An asparagine flanked by two glycines sits in a short loop of our target, a GNAT family N-acetyltransferase from Vibrionales. An antibody Fv is modelled against this loop and the neighboring strands. All structures and binding effects here are computed, not measured.

Target sequence: MLKIKIDLHKEEISWVTEIRQLNSDILHRHILPKLQHHSYLIDFEFNERESIGTIVSGNGNTLGHFTLL

Starting design: VH: QVQLVQSGAEVKKPGASVKVSCKASGYTSKSNNIHWVRQAPGQGLEWMGRIDPEYGATKYAPRLQDRVTMTRDTSTSTVYMELSSLRSEDTAVYYCARLDDNPNSYEDYWGQGTTVTVSS VL: DVVMTQSPLSLPVTLGQPASISCKSSQSLPDYDPALYLNWFQQRPGQSPRRLIYEGSKRLSGVPDRFSGSGSGTDFTLKISRVEAEDVGVYYCMQSSPKGWTFGQGTRLEIK

Predicted starting complex, target first:
């Protein structure tokens, strides 16, 4: 189990959750319910060296970040 | 008062690399991505990729992904675009841009452009 | 991959007359309104591009109200109700996505 911290900028919320593996389906399931937007067009970018990821919107803007703890 | 200031013009030979800088001043926003767009003489706009200047995450256009690298230096608020294995068709003006996503305004910021000339 | 196709590519217009530029996307996005990710840019001679329209129809601050955007699905239009001399330049549609930006090939507007 991996612990991740998720930060959503516009919603101004942060939380920690446990996931079995780092993949987009699992990230979608944890993140989509908390987004204020009614958009399914998001993607995730992960920097393995810094153990940090970016949540990107359909218009290419950064919605938030997630970090491996 | 936000400005994106790019490095100066470059002249390169085929096969070389070029590294263009884009420095943000007067603005410390939340993580808005910096995009790179180029324009060959008399041609349209071509998106090259983007970088998250805070965390370093990148996305590249598929046509360029094996030749382009974007990096950042958070201490100087500067992002860099490096294009390797230059060809004559890489002759273009290279722009950096940030689309403002501030909830109170939608203002864009564009660099002044950097001319890169690749000549044999 | 999404391809954005503009027409016409060259648009000579008499001062004070309307102008209309079409932009078509090669595919619609499921479960999303593609207009939310549709932008229009103006590039005057010798200048950096400038965004005029975001979310298909919304003007950025400082953009004159003679510019309007419309459309849905895969078909989008930029209209200038009365062309002025400062409107000379190249106009681009662009669709954003998490995978990046896709520009149309551009429409050069000229005064005839």
């Amino acid at each position: 189990m991996l612990k991740i911290k998720i930060d959503l900028h516009k919603e101004e919320i942060s939380w920690v959750t446990e996931i079995r593996q780092l993949n987009s389906d699992i990230l979608h399931r944890h993140i989509l319910p908390k987004l204020q937007h009614h958009s399914y067009l998001i993607d995730f970018e992960f920097n393995e060296r810094e153990s940090i990821g970016t949540i990107v919107s359909g218009n290419g803007n950064t919605l938030g970040h997630f970090t491996l703890l | 008062q936000v400005q994106l200031v790019q490095s100066g013009a470059e002249v390169k030979k085929p096969g070389a690399s070029v590294k263009v800088s884009c420095k943000a001043s007067g603005y410390t926003s939340k993580s808005n991505n910096i995009h790179w767009v180029r324009q060959a003489p008399g041609q349209g706009l071509e998106w090259m990729g983007r970088i998250d200047p805070e965390y370093g995450a990148t996305k590249y256009a598929p046509r360029l992904q094996d030749r382009v690298t974007m990096t950042r230096d958070t201490s100087t608020s500067t992002v860099y675009m490096e294009l390797s294995s230059l060809r004559s068709e890489d002759t273009a003006v290279y722009y950096c841009a940030r689309l403002d996503d501030n909830p109170n305004s939608y203002e864009d910021y564009w660099g002044q452009g950097t001319t890169v000339t690749v000549s044999s | 991959d999404v391809v954005m196709t503009q027409s016409p590519l060259s648009l000579p217009v008499t001062l004070g007359q309307p102008a209309s530029i079409s932009c078509k996307s090669s595919q619609s996005l499921p479960d999303y309104d593609p207009a939310l990710y549709l932008n229009w840019f103006q590039q005057r001679p010798g200048q950096s591009p400038r965004r005029l329209i975001y979310e298909g129809s919304k003007r950025l601050s400082g953009v004159p109200d003679r510019f309007s955007g419309s459309g849905s699905g895969t078909d989008f239009t930029l209209k200038i109700s009365r062309v002025e001399a400062e409107d000379v330049g190249v106009y681009y549609c662009m669709q954003s996505s998490p995978k990046g930006w896709t520009f149309g090939q551009g429409t050069r507007l000229e005064i005839k």

Numbering runs sequentially along each chain rather than following an antibody scheme. Binder residues are labelled VH or VL, and unlabelled residues belong to the target. Each round mutates the parent, the best design so far.

## Round 1: VH 29 and VL 100

VH Ser29Phe/VL Gly100Ser changes residues in CDR-H1 and CDR-L3 that have no steady contact with the target. Swapped into the parent, the pair is predicted to impair binding severely. The variant cannot be placed reliably. Direct contacts do not explain this, though either mutation might disturb its loop's shape.

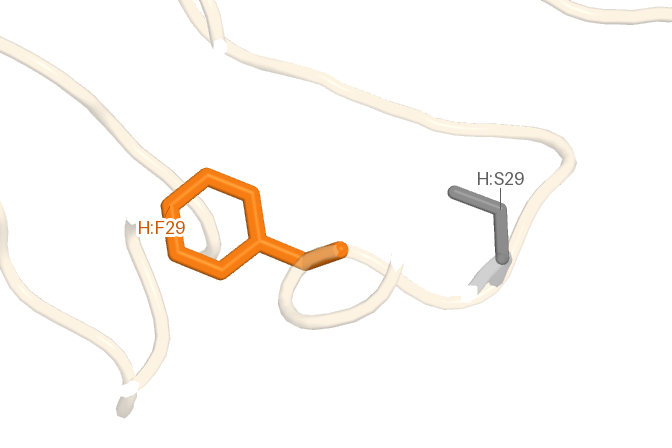
VH Ser29Phe on the parent's pose, with the old side chain gray and the new one orange; target residues, blue in other close-ups, are too distant to appear. Throughout, dashed lines are the polar contacts of just the one model drawn; the text goes by what most predictions agree on, which may be fewer bonds.

## Round 2: VH 101 and VL 37

VH Asp101Thr/VL Tyr37Ala replaces a CDR-H3 aspartate that hydrogen-bonds to Asn61 and a CDR-L1 tyrosine that bonds to Ser39 and rests against Leu41 and Gly58. Predicted binding strength shrinks sharply. No dependable pose emerges, and losing either the carboxylate or the ring could be responsible.

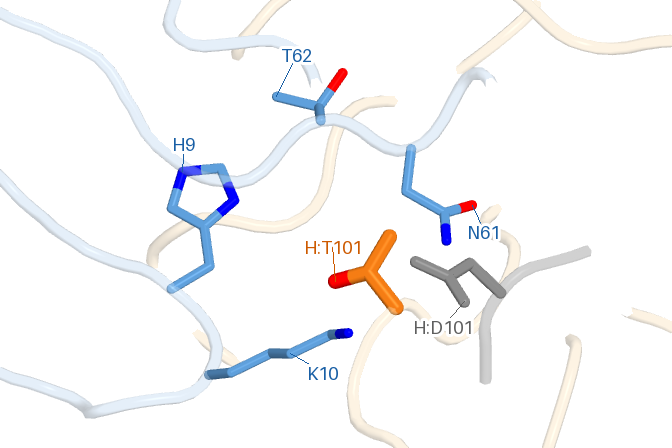
VH Asp101Thr with target His9, Lys10, Asn61 and Thr62.

## Round 3: VH 101 and VL 32

VH Asp101Tyr/VL Tyr32Gly alters the same Asn61 partner, plus a CDR-L1 tyrosine that lies against Tyr40 and Leu41 and bonds to the Tyr40 backbone. The pair appears to impair modelled binding greatly. The pose is uncertain; crowding at VH 101 and lost packing at VL 32 are both plausible.

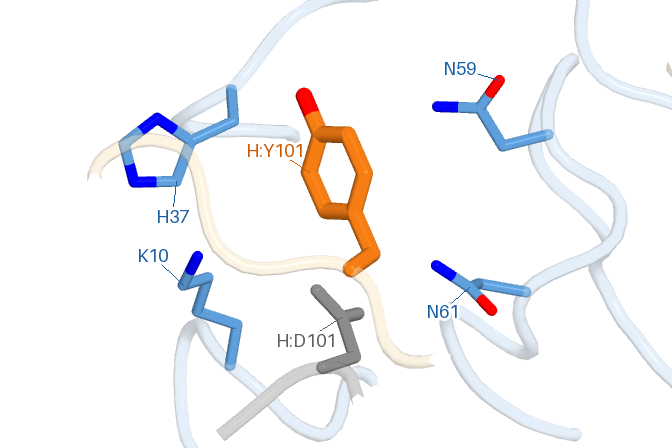
VH Asp101Tyr with target Lys10, His37, Asn59 and Asn61.

## Round 4: VH 55

VH Tyr55Pro replaces a CDR-H2 ring that leans on Ile52 and His65. The predicted call: far worse. The model finds no convincing pose. Proline probably sacrifices the aromatic contact, and it may also bend the loop.

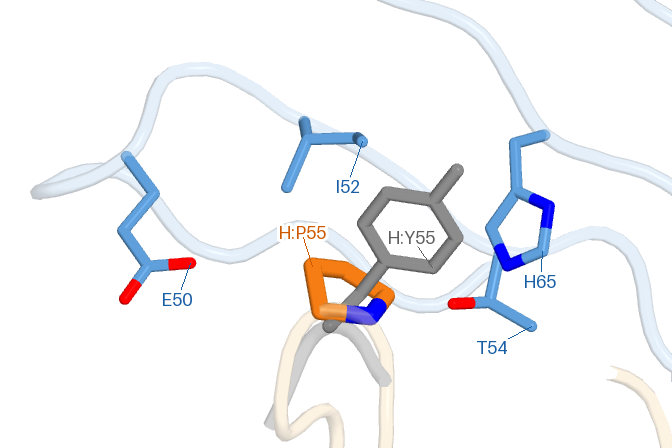
VH Tyr55Pro on the parent's pose, with target Glu50, Ile52, Thr54 and His65.

## Round 5: VH 52 and VL 37

VH Asp52Lys/VL Tyr37Pro changes a CDR-H2 aspartate that grazes Thr54, Thr62 and His65, and the tyrosine contacting Ser39, Leu41 and Gly58. The pair appears highly detrimental to predicted binding. With no trustworthy pose, both the charge reversal and the proline remain suspects.

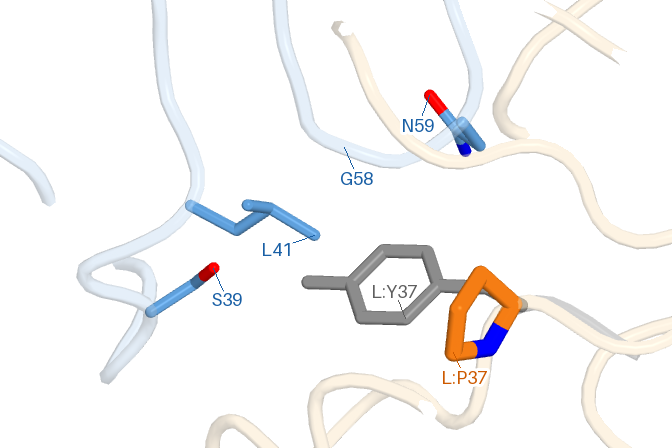
VL Tyr37Pro on the parent's pose, with target Ser39, Leu41, Gly58 and Asn59.

## Round 6: VL 96

VL Ser96Asp changes a CDR-L3 serine that hydrogen-bonds to the Gly58 backbone and sits against Asn59. Introduced into the parent, it is predicted to weaken binding greatly. The complex is unresolved. Charged aspartate cannot donate a hydrogen bond as a hydroxyl can, so it may sit badly beside a backbone carbonyl.

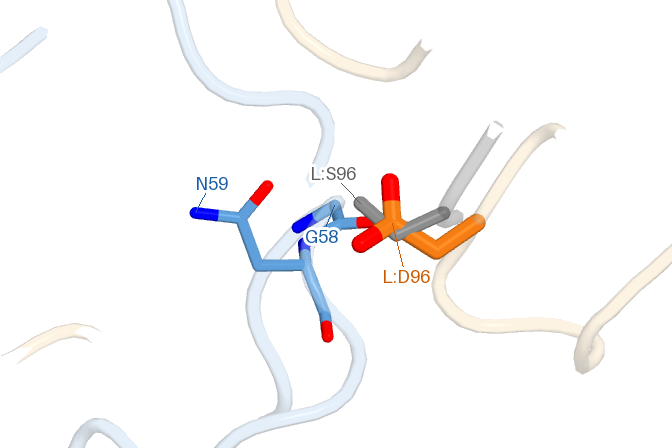
VL Ser96Asp with target Gly58 and Asn59.

## Round 7: VH 101 and VL 32

VH Asp101Leu/VL Tyr32Asn replaces the aspartate bonded to Asn61 and the ring against Tyr40 and Leu41. Computed binding strength falls steeply, and no reliable pose remains. Leucine's side chain cannot hydrogen-bond and asparagine covers less surface than tyrosine, so either could contribute.

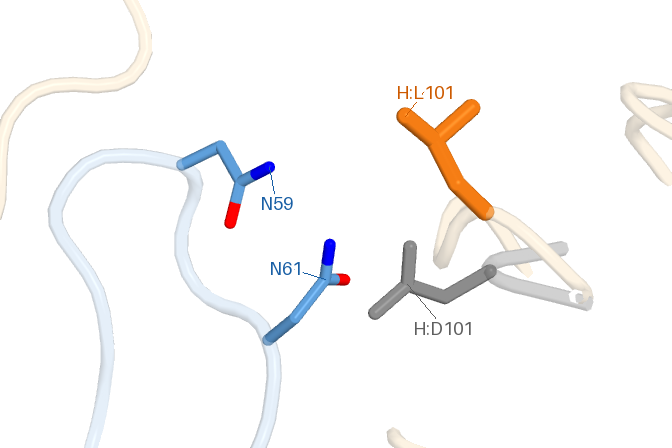
VH Asp101Leu on the parent's pose, with target Asn59 and Asn61.

## Round 8: VH 50 and VL 32

VH Arg50His/VL Tyr32Phe replaces the CDR-H2 arginine salt-bridged to Glu45 and strips the hydroxyl from the tyrosine bonded to the Tyr40 backbone. The pair appears to impair predicted binding, leaving the starting design as parent. Placement is uncertain, but both polar contacts may be lost.

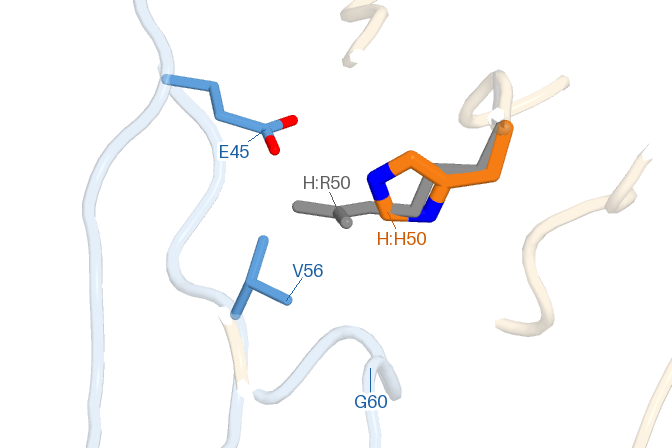
VH Arg50His on the parent's pose, with target Glu45, Val56 and Gly60.

## Round 9: VL 36

VL Leu36Lys changes a CDR-L1 leucine with no lasting target contact. The predicted call: better, and this variant becomes the parent. The lysine only brushes His38, while VL Ser96 stops resting against Asn59. These contacts hardly explain the gain, although lysine may suit a watery interface edge better than leucine.

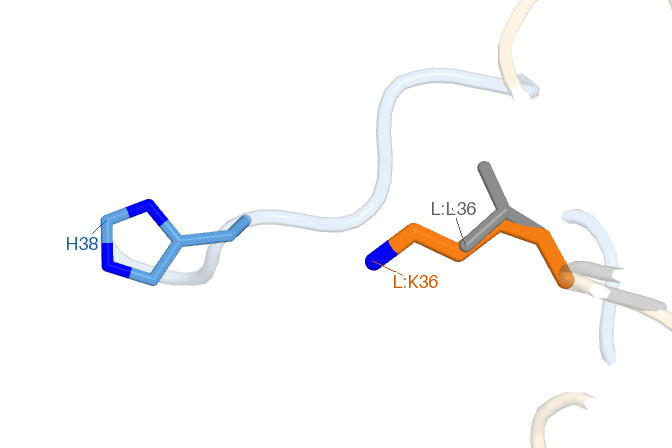
VL Leu36Lys near target His38, with the old binder laid onto the new pose.

## Round 10: VH 33 and VH 52

VH Asn33Asp/Asp52Glu changes two residues that hydrogen-bond to Thr62. The asparagine, in CDR-H1, also bonds to the Gly60 backbone and, through its own backbone, to Asn61. The pair appears highly beneficial to predicted binding and is carried forward.

The pose shifts. VH Asp33 bonds to both the side chain and backbone of Thr62, and VH Glu52 bonds to His9. Nearby, VH Asn32 gains a hydrogen bond to Lys10 and VH His35 to Asn61, while VH Arg50 gives up its salt bridge and VH Tyr55 leaves His65. A carboxylate probably suits the hydroxyl and backbone NH of Thr62, and glutamate's extra carbon may bring His9 within reach. Neither mutation can take the credit alone.

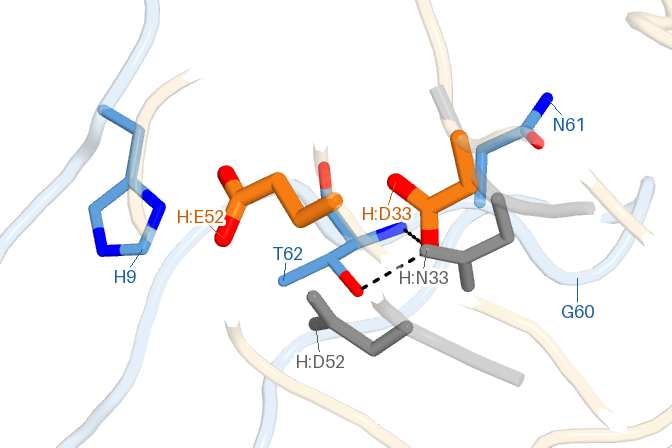
VH Asn33Asp/Asp52Glu with target His9, Gly60, Asn61 and Thr62.

## Round 11: VH 32 and VH 59

VH Asn32Asp/Lys59Ile changes the asparagine touching Lys10 and Asn61, and a CDR-H2 lysine salt-bridged to Glu45. Swapped into the parent, the pair is predicted to impair binding severely. VH Asp32 forms a salt bridge with Lys10, but VH Ile59 makes no steady contact and VH Glu52 loses His9. The new ion pair apparently cannot offset those losses.

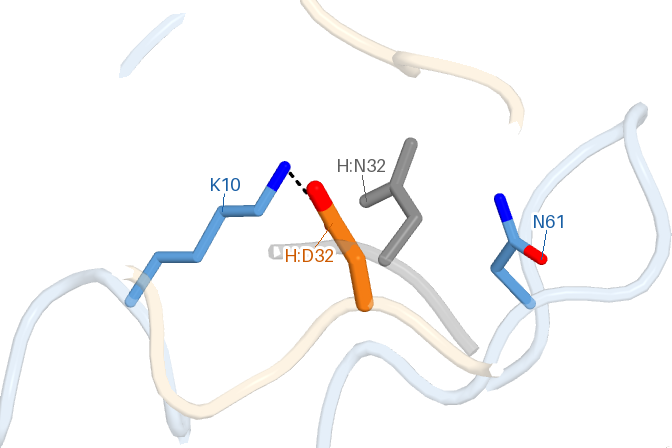
VH Asn32Asp with target Lys10 and Asn61.

## Round 12: VH 52 and VL 101

VH Glu52Thr/VL Trp101Ser replaces the His9 partner and a CDR-L3 tryptophan bonded to the Asn59 backbone. Predicted binding strength shrinks greatly. The threonine bonds to Thr62 but seems too short for His9, and the serine has no steady contact. Either loss could matter.

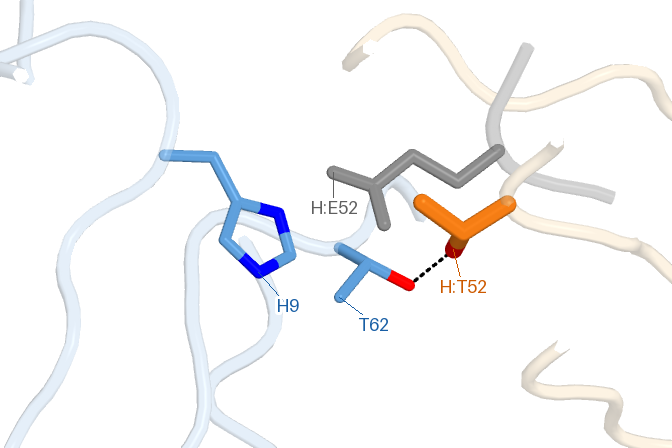
VH Glu52Thr with target His9 and Thr62.

## Round 13: VH 32 and VH 33

VH Asn32Ser/Asp33Asn shortens the Lys10 partner and returns the aspartate bonded to Thr62 to its starting identity. The pair appears to impair modelled binding badly. The serine merely grazes Asn61, the asparagine trades Thr62 for the Gly60 backbone, and VH Glu52 loses His9. This suggests that the CDR-H1 and CDR-H2 contacts depend on each other.

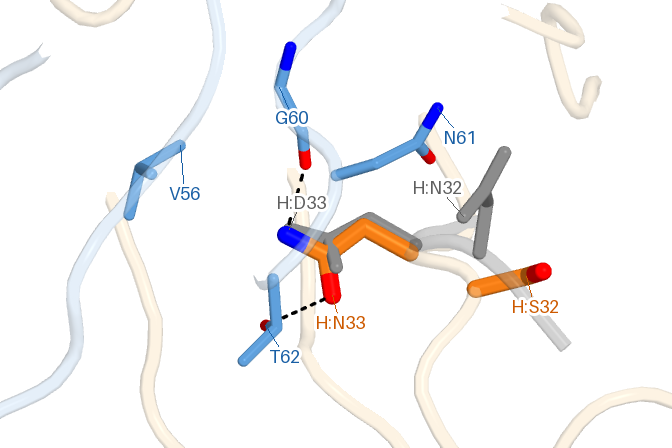
VH Asn32Ser/Asp33Asn with target Val56, Gly60, Asn61 and Thr62, the old binder laid onto the new pose.

## Round 14: VH 33

VH Asp33Pro changes only the aspartate that bonds to Thr62 and lies against Asn61. The predicted call: far worse. No credible pose results. Proline cannot reproduce the carboxylate's hydrogen bonds, though backbone strain could also contribute.

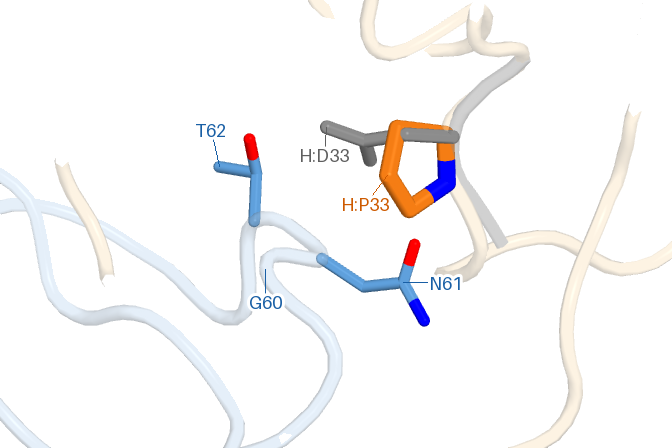
VH Asp33Pro on the parent's pose, with target Gly60, Asn61 and Thr62.

## Round 15: VH 52 and VH 101

VH Glu52Thr/Asp101His changes the His9 partner and the CDR-H3 aspartate, which now bonds to Ser57, Asn59 and Asn61. The pair appears strongly detrimental to computed binding. The threonine only skims His9 and Thr62, the histidine rests on Leu63, and VH Asn32 loses Lys10. The thinner hydrogen-bond network is the likely cost.

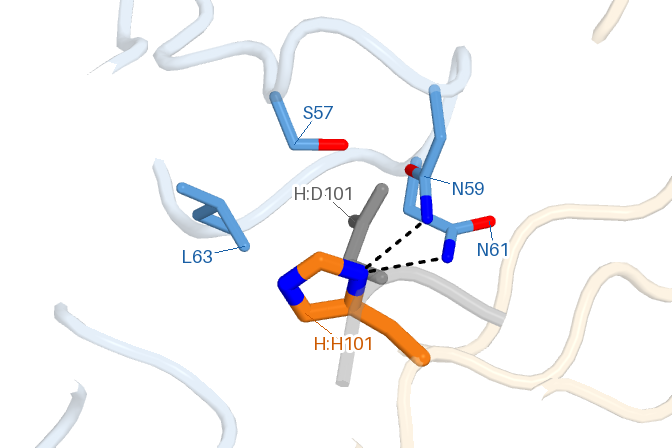
VH Asp101His with target Ser57, Asn59, Asn61 and Leu63, the old binder laid onto the new pose.

## Round 16: VH 30 and VH 59

VH Lys30Trp/Lys59Tyr replaces a CDR-H1 lysine that brushes Lys10 and the lysine paired with Glu45. Placed in the parent, the mutations are predicted to weaken binding. The tryptophan finds no steady partner, and the tyrosine lies against Thr54. VH Asp101 gains a salt bridge to Lys10, but as in round 11, losing Glu45 may outweigh the gains.

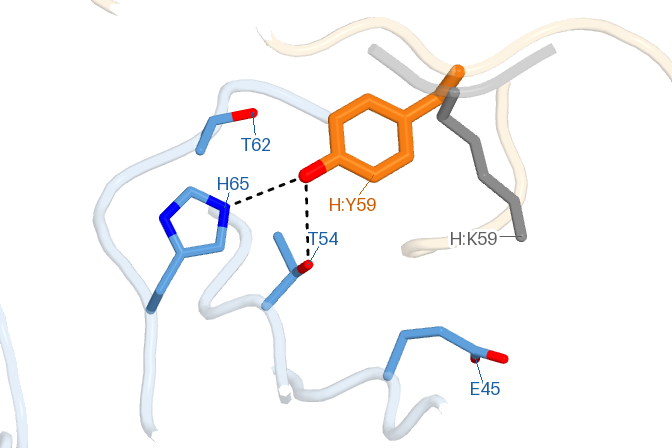
VH Lys59Tyr with target Glu45, Thr54, Thr62 and His65.

## Round 17: VL 96

VL Ser96Thr adds a methyl group to the serine that bonds to the Gly58 backbone and, in this parent, again touches Asn59. Predicted binding strength persists about unchanged, and the parent stays. Threonine keeps both contacts. Set beside round 6, this suggests that a small, neutral hydroxyl side chain is what fits here.

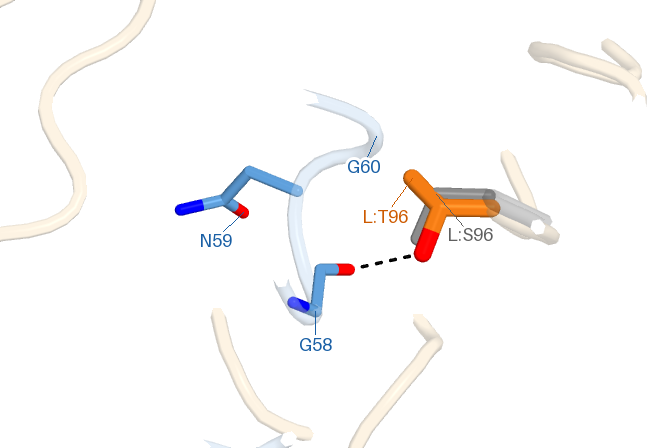
VL Ser96Thr with target Gly58, Asn59 and Gly60.

## Round 18: VH 57 and VH 101

VH Ala57Asn/Asp101Leu changes a CDR-H2 alanine that grazes Thr62 and the aspartate bonded to Ser57, Asn59 and Asn61. The pair appears to impair predicted binding greatly. The asparagine meets His65, while the leucine settles on Leu63 without the aspartate's hydrogen bonds. Nonpolar contact seems a poor substitute, although the two mutations are not separated.

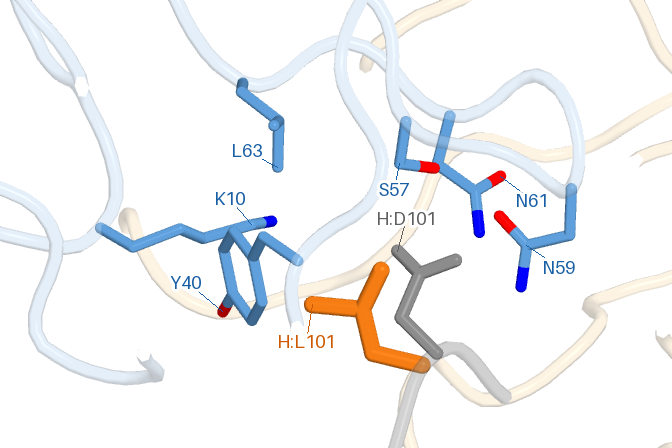
VH Asp101Leu with target residues including Ser57, Asn59, Asn61 and Leu63.

## What the target wants

The best design is that of round 10, carrying VL Leu36Lys and VH Asn33Asp/Asp52Glu. It is predicted to bind far better than the start, and its interface is modelled with confidence.

Final design: VH: QVQLVQSGAEVKKPGASVKVSCKASGYTSKSNDIHWVRQAPGQGLEWMGRIEPEYGATKYAPRLQDRVTMTRDTSTSTVYMELSSLRSEDTAVYYCARLDDNPNSYEDYWGQGTTVTVSS VL: DVVMTQSPLSLPVTLGQPASISCKSSQSLPDYDPAKYLNWFQQRPGQSPRRLIYEGSKRLSGVPDRFSGSGSGTDFTLKISRVEAEDVGVYYCMQSSPKGWTFGQGTRLEIK

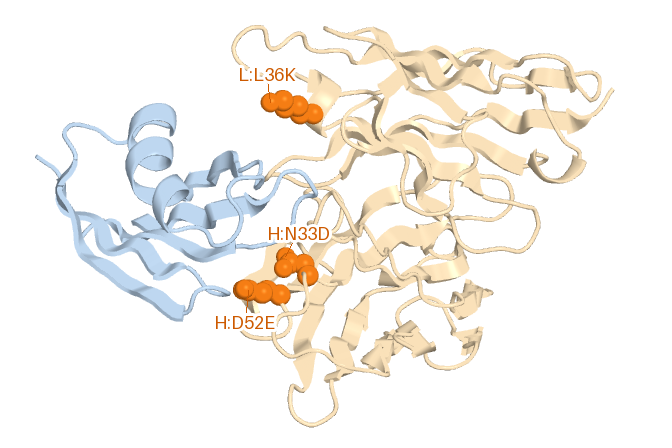
The final complex, with the target pale blue, the binder pale orange and side chains that differ from the start as orange spheres.

The predictions favor a binder that surrounds the target stretch from Ser57 to Thr62 with hydrogen-bond partners. Acidic side chains lead: VH Asp33 for Thr62, the longer VH Glu52 for neighboring His9, and VH Asp101 for Ser57, Asn59 and Asn61. VL 96 suits serine or threonine at the Gly58 backbone, and VL Trp101 bonds to the Asn59 backbone.

Around that core, the models favor VH Asn32 beside Lys10, a positive VH Lys59 opposite Glu45, aromatic rings at VH 55 and VL 37, and lysine over leucine at VL 36, which ends up against Leu41.

They disfavor proline at VH 33 or VH 55 and aspartate at VL 96, each tested alone. Less certainly, because the evidence comes from paired mutations, they also disfavor shortening VH Glu52, shrinking the contacting VL aromatics, and trading the charges of VH Asp101 or VH Lys59 for hydrophobic bulk.